The surface that the binder covered was a stretch of helices and an adjoining loop on a ferritin/DPS domain-containing protein from Planctomycetota. The helices offered small aliphatic side chains bordered by polar ones, and the loop exposed phenylalanines and backbone groups. The binder was a 92-residue minibinder. Every structure and every effect on binding described here was computed, not measured.

Target sequence: MTVQTDLALNNVLIDMARSFLQYVAESWPWVSPDGQSVENQVLVIAERQRQDVADIAALLNEREHFIDFGSFPTEYTDLQFIALEALFEPLHNSQATVLASIANALEQARTSGDTEAETLLTAIEIRQKEAAAALKELQQELDKQSGNAVKS

Starting design: SKRKYRSPYEAIFFVLLERAEKKKNQEVLVQMLKSMAKFIANMPRPHAGRMLSYLKILVKYLDEKELEEVKEVVKEEEDKENYEELKKVVGL

Backbone model:
């Protein structure tokens, strides 16, 4: 028994659009000089994800499938007083959710023989895996800088 | 393609705007705007402004009957933080 591929595409769209990555990218209220390079790289990752959002939205629209926005995550709170290093765990969890959604949509596309969706989702999966790896590297670099900053 | 989006919802908005301008299958557009209204109702107030502006633009492409469907969804959200702004956007 397979889930409709278009519904699975919409779920990927929702998970990307309401991801913590996108929430942080829009809500980041403060940047220290030390954090600016990390912020800039997170913003680049978020922008690339928005291109993937546009591609899924365009495919659903071409297919006359309505786009369901879902609901806004209630667990996202005011970021005003959260330290930069504390953002990475939610970022990793959010990317894991996005990747799980993509994997489910790929399974549906393969089962239904939807080559167009499979091609798009395969490209998006590669980019989102690269994004997840990049976020982990940024966290590691931030941890090293924090450990070294006290010595000066 | 070459467009840079400031949010994921701006990316979705441009897709919906293209559809709205072509007046293709208005039933699908109405369902999308009903979903958007519910989503806005549940957003934290500081974050809803851009989405409200998108909805304001898109509802202009609806006829009276279609707009009433969106208004009914908005009325269902009267206990939500963004209700008063949603009312203004849809003309309640």
């Amino acid at each position: 028994m397979t889930v409709q591929t278009d519904l699975a595409l919409n779920n990927v769209l929702i998970d990307m659009a309401r991801s913590f990555l996108q929430y942080v990218a829009e809500s980041w209220p403060w940047v220290s000089p030390d954090g600016q390079s990390v912020e800039n790289q997170v913003l680049v990752i978020a922008e690339r994800q928005r291109q993937d959002v546009a591609d899924i939205a365009a495919l659903l629209n071409e297919r006359e499938h309505f786009i369901d926005f879902g609901s806004f995550p209630t667990e996202y709170t005011d970021l005003q007083f959260i330290a930069l290093e504390a953002l990475f765990e939610p970022l990793h969890n959010s990317q894991a959710t996005v990747l799980a959604s993509i994997a489910n949509a790929l399974e549906q596309a393969r089962t239904s023989g939807d080559t167009e969706a499979e091609t798009l989702l395969t490209a998006i999966e590669i980019r989102q895996k690269e994004a997840a790896a990049a976020l982990k590297e940024l966290q590691q670099e931030l941890d090293k800088q924090s450990g070294n900053a006290v010595k000066s | 393609s070459k467009r840079k989006y400031r949010s994921p919802y701006e990316a979705i908005f441009f897709v919906l705007l293209e559809r709205a301008e072509k007046k293709k299958n208005q039933e699908v557009l109405v369902q999308m705007l009903k979903s958007m209204a519910k989503f806005i109702a549940n957003m934290p107030r500081p974050h809803a402004g851009r989405m409200l502006s998108y909805l304001k633009i898109l509802v202009k492409y609806l006829d009276e009957k279609e707009l009433e469907e969106v208004k009914e969804v908005v009325k269902e959200e009267e206990d939500k933080e963004n209700y008063e702004e949603l009312k203004k956007v849809v003309g309640l």

At the start, the binder's first helix lay across target A17, V53, A54 and A57, while its second followed the target loop from F66 to F72.

The first design made three changes, R to Y at position 19, K to R at 24 and I to E at 57, and predicted binding improved. In the first helix, R19 had hydrogen-bonded to target N61 and paired with E64, whereas Y19 simply packed against N61. Nearby, the binder's V15 gained a backbone hydrogen bond to N61. R24, in the following loop, kept the salt bridge to target E64, and position 57 stayed off the interface. No single change could be credited, but all three were carried forward as the running best.

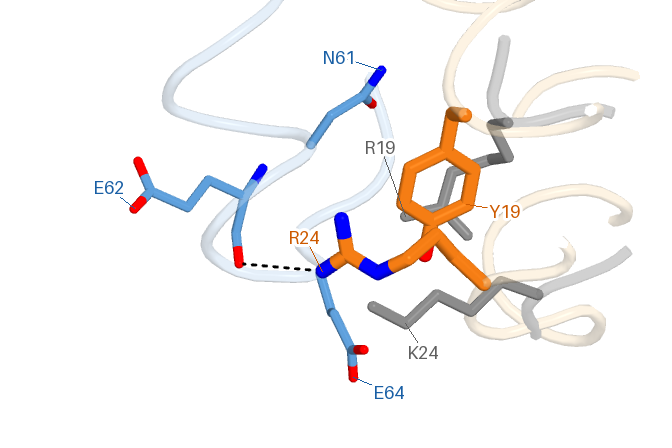
R to Y at 19 and K to R at 24 beside target N61, E62 and E64, with old side chains gray, new ones orange and target residues blue. Here and below, any dashes link polar atoms that lie close in one sampled model; the discussion ignores those that don't recur across predictions.

The effect on affinity of A to R at position 11 was predicted to be negligible. The first-helix alanine had rested on target A54, and the arginine reached E47 for a salt bridge and lay against R50. The binder's K4 and Y5 lost contacts with that same pair, so the gain was probably just an exchange.

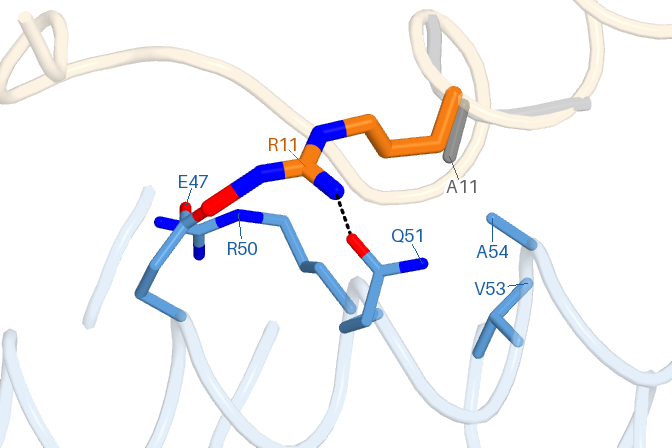
A to R at 11, with target E47, R50 and A54.

With S to N at position 7, Y to F at 9 and F to S at 39, the design was predicted to bind less strongly than the running best. N7 picked up target E26, and F9 kept A17 while adding F72. In the second helix, F39 had spread over target F69 through F72; serine kept only F69 and a hydrogen bond to the G70 backbone. Losing that aromatic cover seemed the likeliest cost.

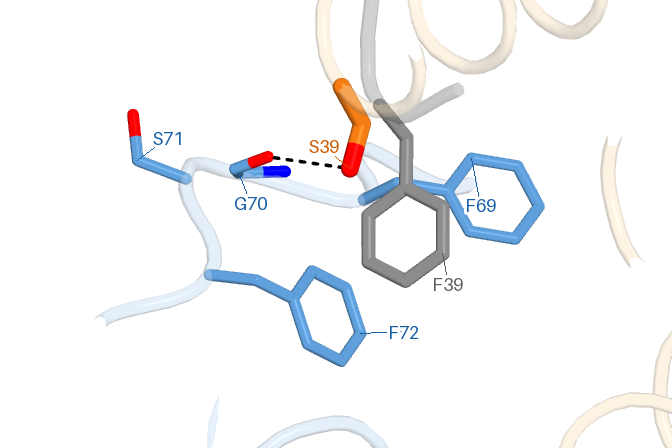
F to S at 39, with target F69 through F72.

Modeling suggested that, upon changing N to G at position 25, V to I at 28 and M to F at 32, the binder lost affinity. Glycine gave up a hydrogen bond to target E64, I28 added H65, and F32 shifted from F66 toward F69. The binder's L16 lost its hold on F69, so the larger side chains may have crowded the target loop.

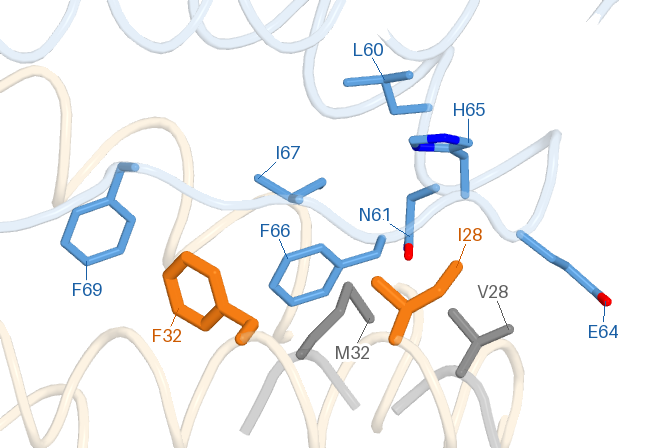
V to I at 28 and M to F at 32, with target E64 through I67 and F69.

Next came K to R at position 2, Y to I at 5 and R to E at 6, all in the N-terminal loop, and predicted binding worsened. R2 let go of target Q51, I5 held R50 but lost A54, and position 6 remained peripheral. These modest losses did not clearly explain the result.

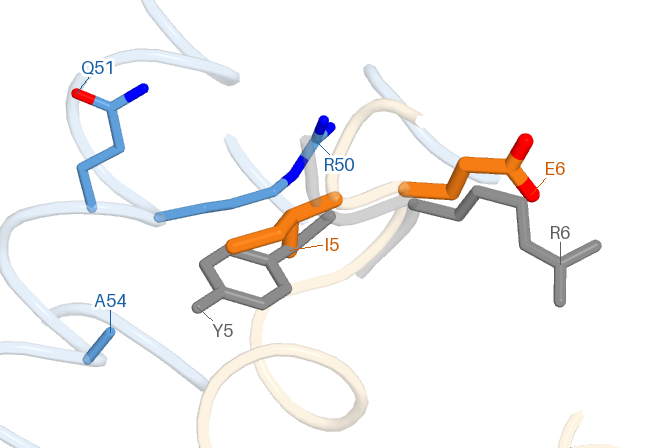
Y to I at 5 and R to E at 6, with target R50, Q51 and A54.

For S to N at position 7 alone, essentially no effect on affinity was expected. Serine had grazed target R50, and asparagine only brushed E26 and R50. This pointed to positions 9 and 39 as the source of the third design's setback.

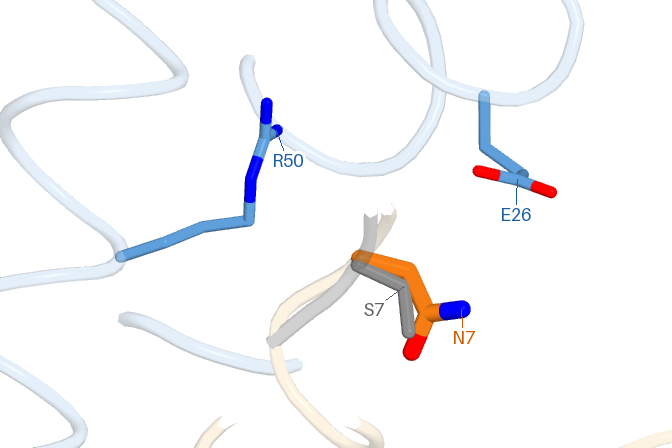
S to N at 7, with target E26 and R50.

The design combining Y to L at position 9, R to A at 24 and M to L at 36 was predicted to bind far less strongly than the running best. The first-helix tyrosine had packed on target A17, but leucine found no lasting partner. A24 could not form the salt bridge to target E64, while L36 still met F69. The binder's A11 and V15 also lost contacts, suggesting that the first helix had loosened with anchors removed near both ends.

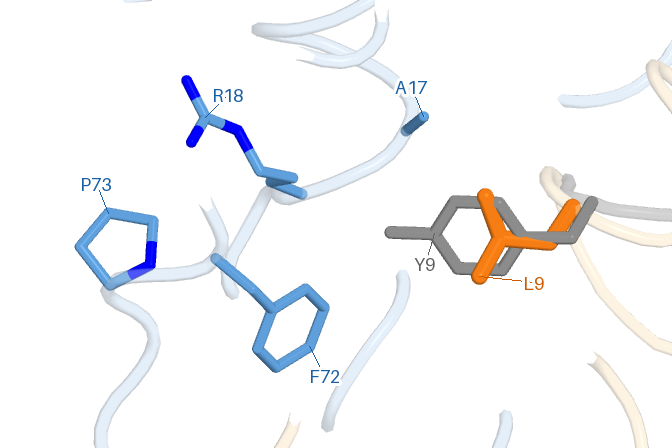
Y to L at 9, with target A17, R18 and F72.

Upon changing Y to F at position 5, the binder retained its modeled affinity. The ring still lay on target R50 and A54, now touching Q51 too, and the backbone hydrogen bond to R50 survived. The hydroxyl appeared dispensable.

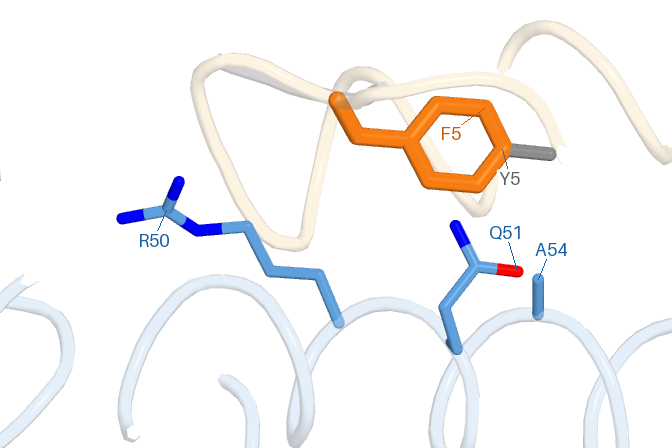
Y to F at 5, with target R50, Q51 and A54.

With R to Y at position 6, predicted binding held. Both side chains merely skimmed target R50, so there was presumably little to gain or lose.

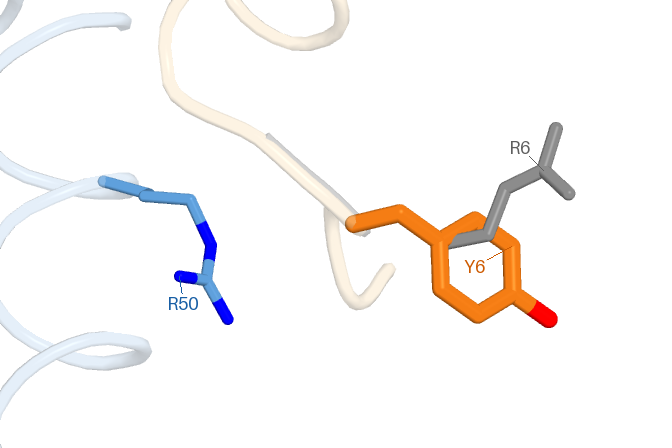
R to Y at 6, with target R50.

The computed effect of K to R at position 2, taken by itself, was negligible. The contact with target Q51 disappeared again, so the earlier decline with this change more likely involved position 5 or 6.

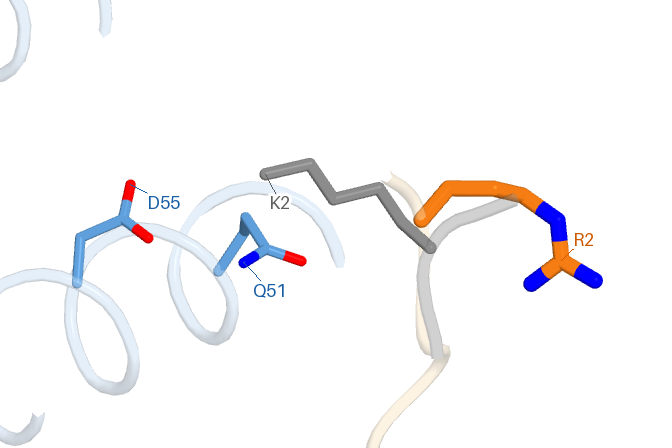
K to R at 2, with target Q51 and D55.

A design with K to Q at position 2, K to R at 4 and A to R at 11 was expected to bind about as strongly as the running best. Q2 left target Q51, and R4 moved from E47 to a salt bridge with E39. R11 engaged target E47, R50 and Q51, but the binder's Y5 lost R50 and A54. Again, arginine seemed to replace existing contacts.

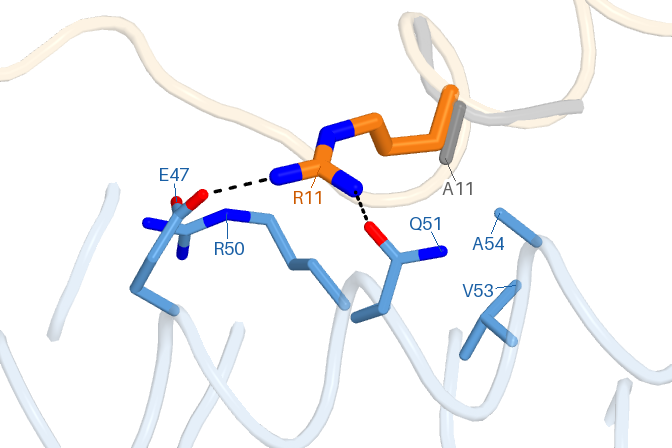
A to R at 11, with target E47, R50, Q51 and A54.

Modeling suggested that, upon changing I to V at position 12, the binder kept its affinity. This first-helix residue still packed against target L13 and F69, trading V53 for I67. The hydrophobic patch apparently tolerated a slightly smaller branched side chain.

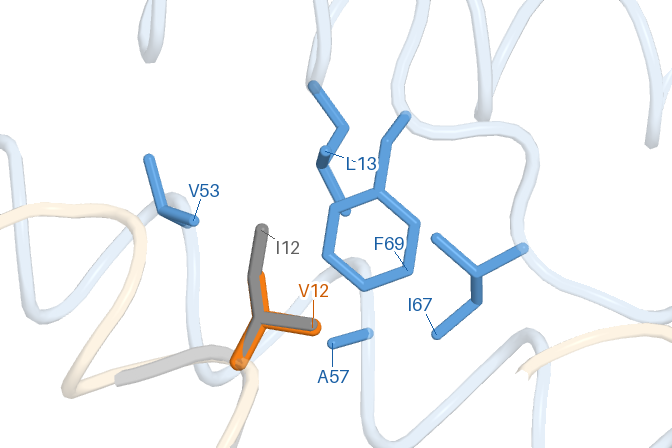
I to V at 12, with target L13, V53, I67 and F69.

The next design took Y to F at position 9, Y to I at 19 and F to S at 39, and predicted binding worsened. F9 kept target A17 and added F69, but I19 scarcely reached N61, and the binder's V15 lost contacts. S39 held only a hydrogen bond to the target G70 backbone. The missing ring at 39 was again a suspect, though it was never separated from the change at 9.

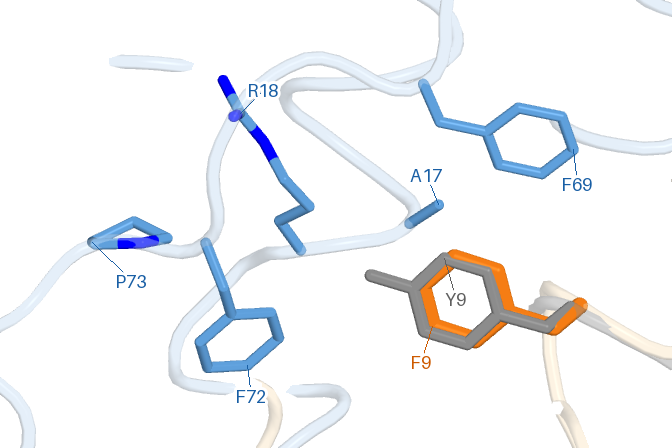
Y to F at 9, with target A17, F69 and F72.

The effect on affinity of M to S at position 32 was predicted to be beneficial. The second-helix methionine had packed on target F66 and I67, whereas serine hydrogen-bonded to the I67 backbone. The binder's I12 gained I67 and Y9 regained F69, although V15 lost N61. A small polar side chain probably let the loop settle closer while satisfying its exposed backbone. This design became the running best.

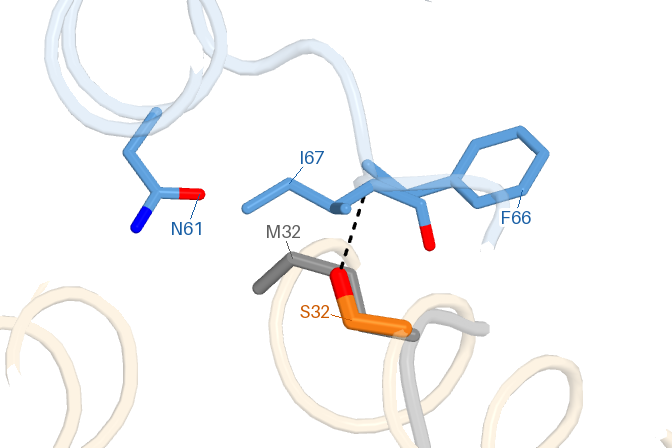
M to S at 32, with target F66 and I67.

With I to T at position 12, F to P at 39 and P to V at 44, the binder was predicted to bind less strongly than the new running best. T12 lost target L13 and V53, P39 hardly reached the loop that phenylalanine had covered, and V44 kept F72. A hydroxyl in a greasy patch and a proline in a helix were both plausible liabilities.

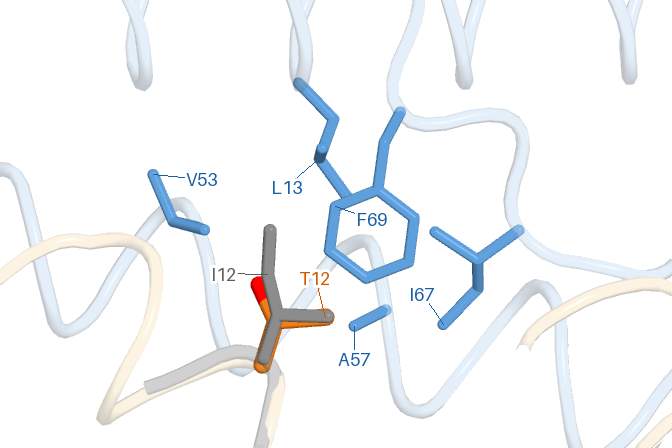
I to T at 12, with target L13, V53, I67 and F69.

After changing K to W at position 4, Y to E at 5 and S to R at 35, the binder retained its modeled affinity. W4 gave up a salt bridge to target E47, and E5 kept only the backbone hydrogen bond to R50. In the second helix, R35 replaced hydrogen bonds to target D68 and F69 with packing on F66 and D68. Either these losses were cheap or the new packing offset them.

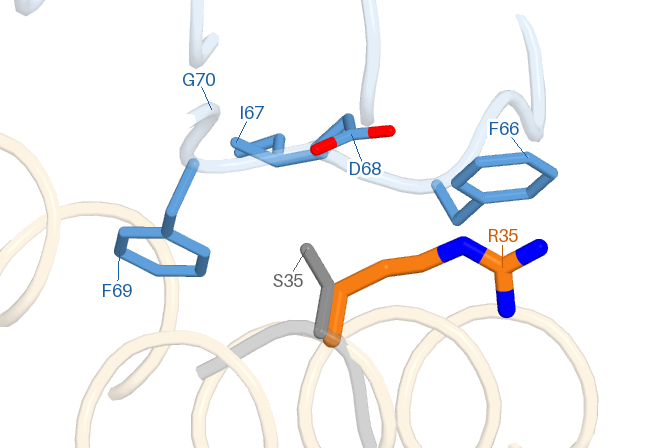
S to R at 35, with target F66, D68 and F69.

With K to Y at position 2, Y to F at 19 and R to Q at 24, predicted binding held. Y2 only grazed the target, and F19 packed on target N61 as tyrosine had. R24 had by now drifted from target E64, to which glutamine made a hydrogen bond, so a positive charge there seemed unnecessary.

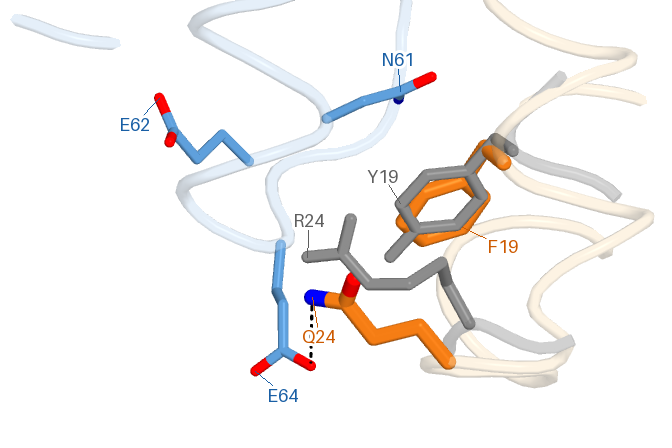
R to Q at 24 and Y to F at 19, with target N61, E62 and E64.

The best design overall therefore carried R to Y at position 19, K to R at 24, M to S at 32 and I to E at 57. It was predicted to bind far better than the start, with a confidently modeled interface.

Final design: SKRKYRSPYEAIFFVLLEYAEKKRNQEVLVQSLKSMAKFIANMPRPHAGRMLSYLKELVKYLDEKELEEVKEVVKEEEDKENYEELKKVVGL

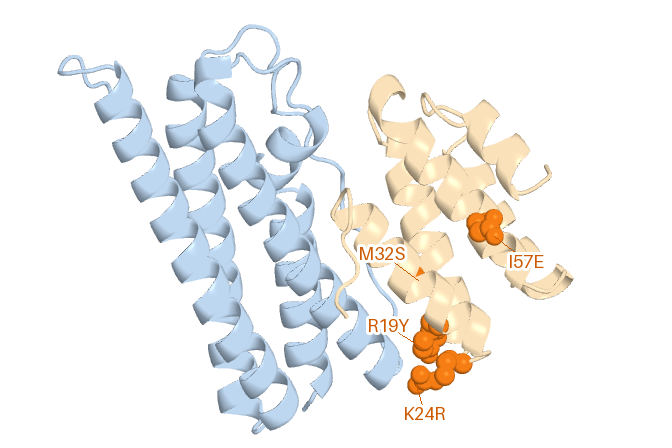
The final complex, with the target pale blue, the binder pale orange and the changed side chains as orange spheres.

The predictions favored a binder that surrounded target F69 with nonpolar side chains, here Y9, I12, L16, M36, F39 and M51, while P8, A11 and V15 fitted against the target helices. They favored an aromatic ring at 9 over A17, isoleucine or valine at 12, a ring at 19 against N61, and phenylalanine at 39 across F69 to F72. The best-isolated preference was for serine at 32, bonding to the target I67 backbone. Position 24 appeared to suit a long polar residue near E64, and the N-terminal loop tolerated many changes but yielded no gain. The changes to avoid, although seen only in combinations, were removing the rings at 9, 19 or 39, making 12 polar, trimming 24 or 25, and adding bulk at 28 and 32.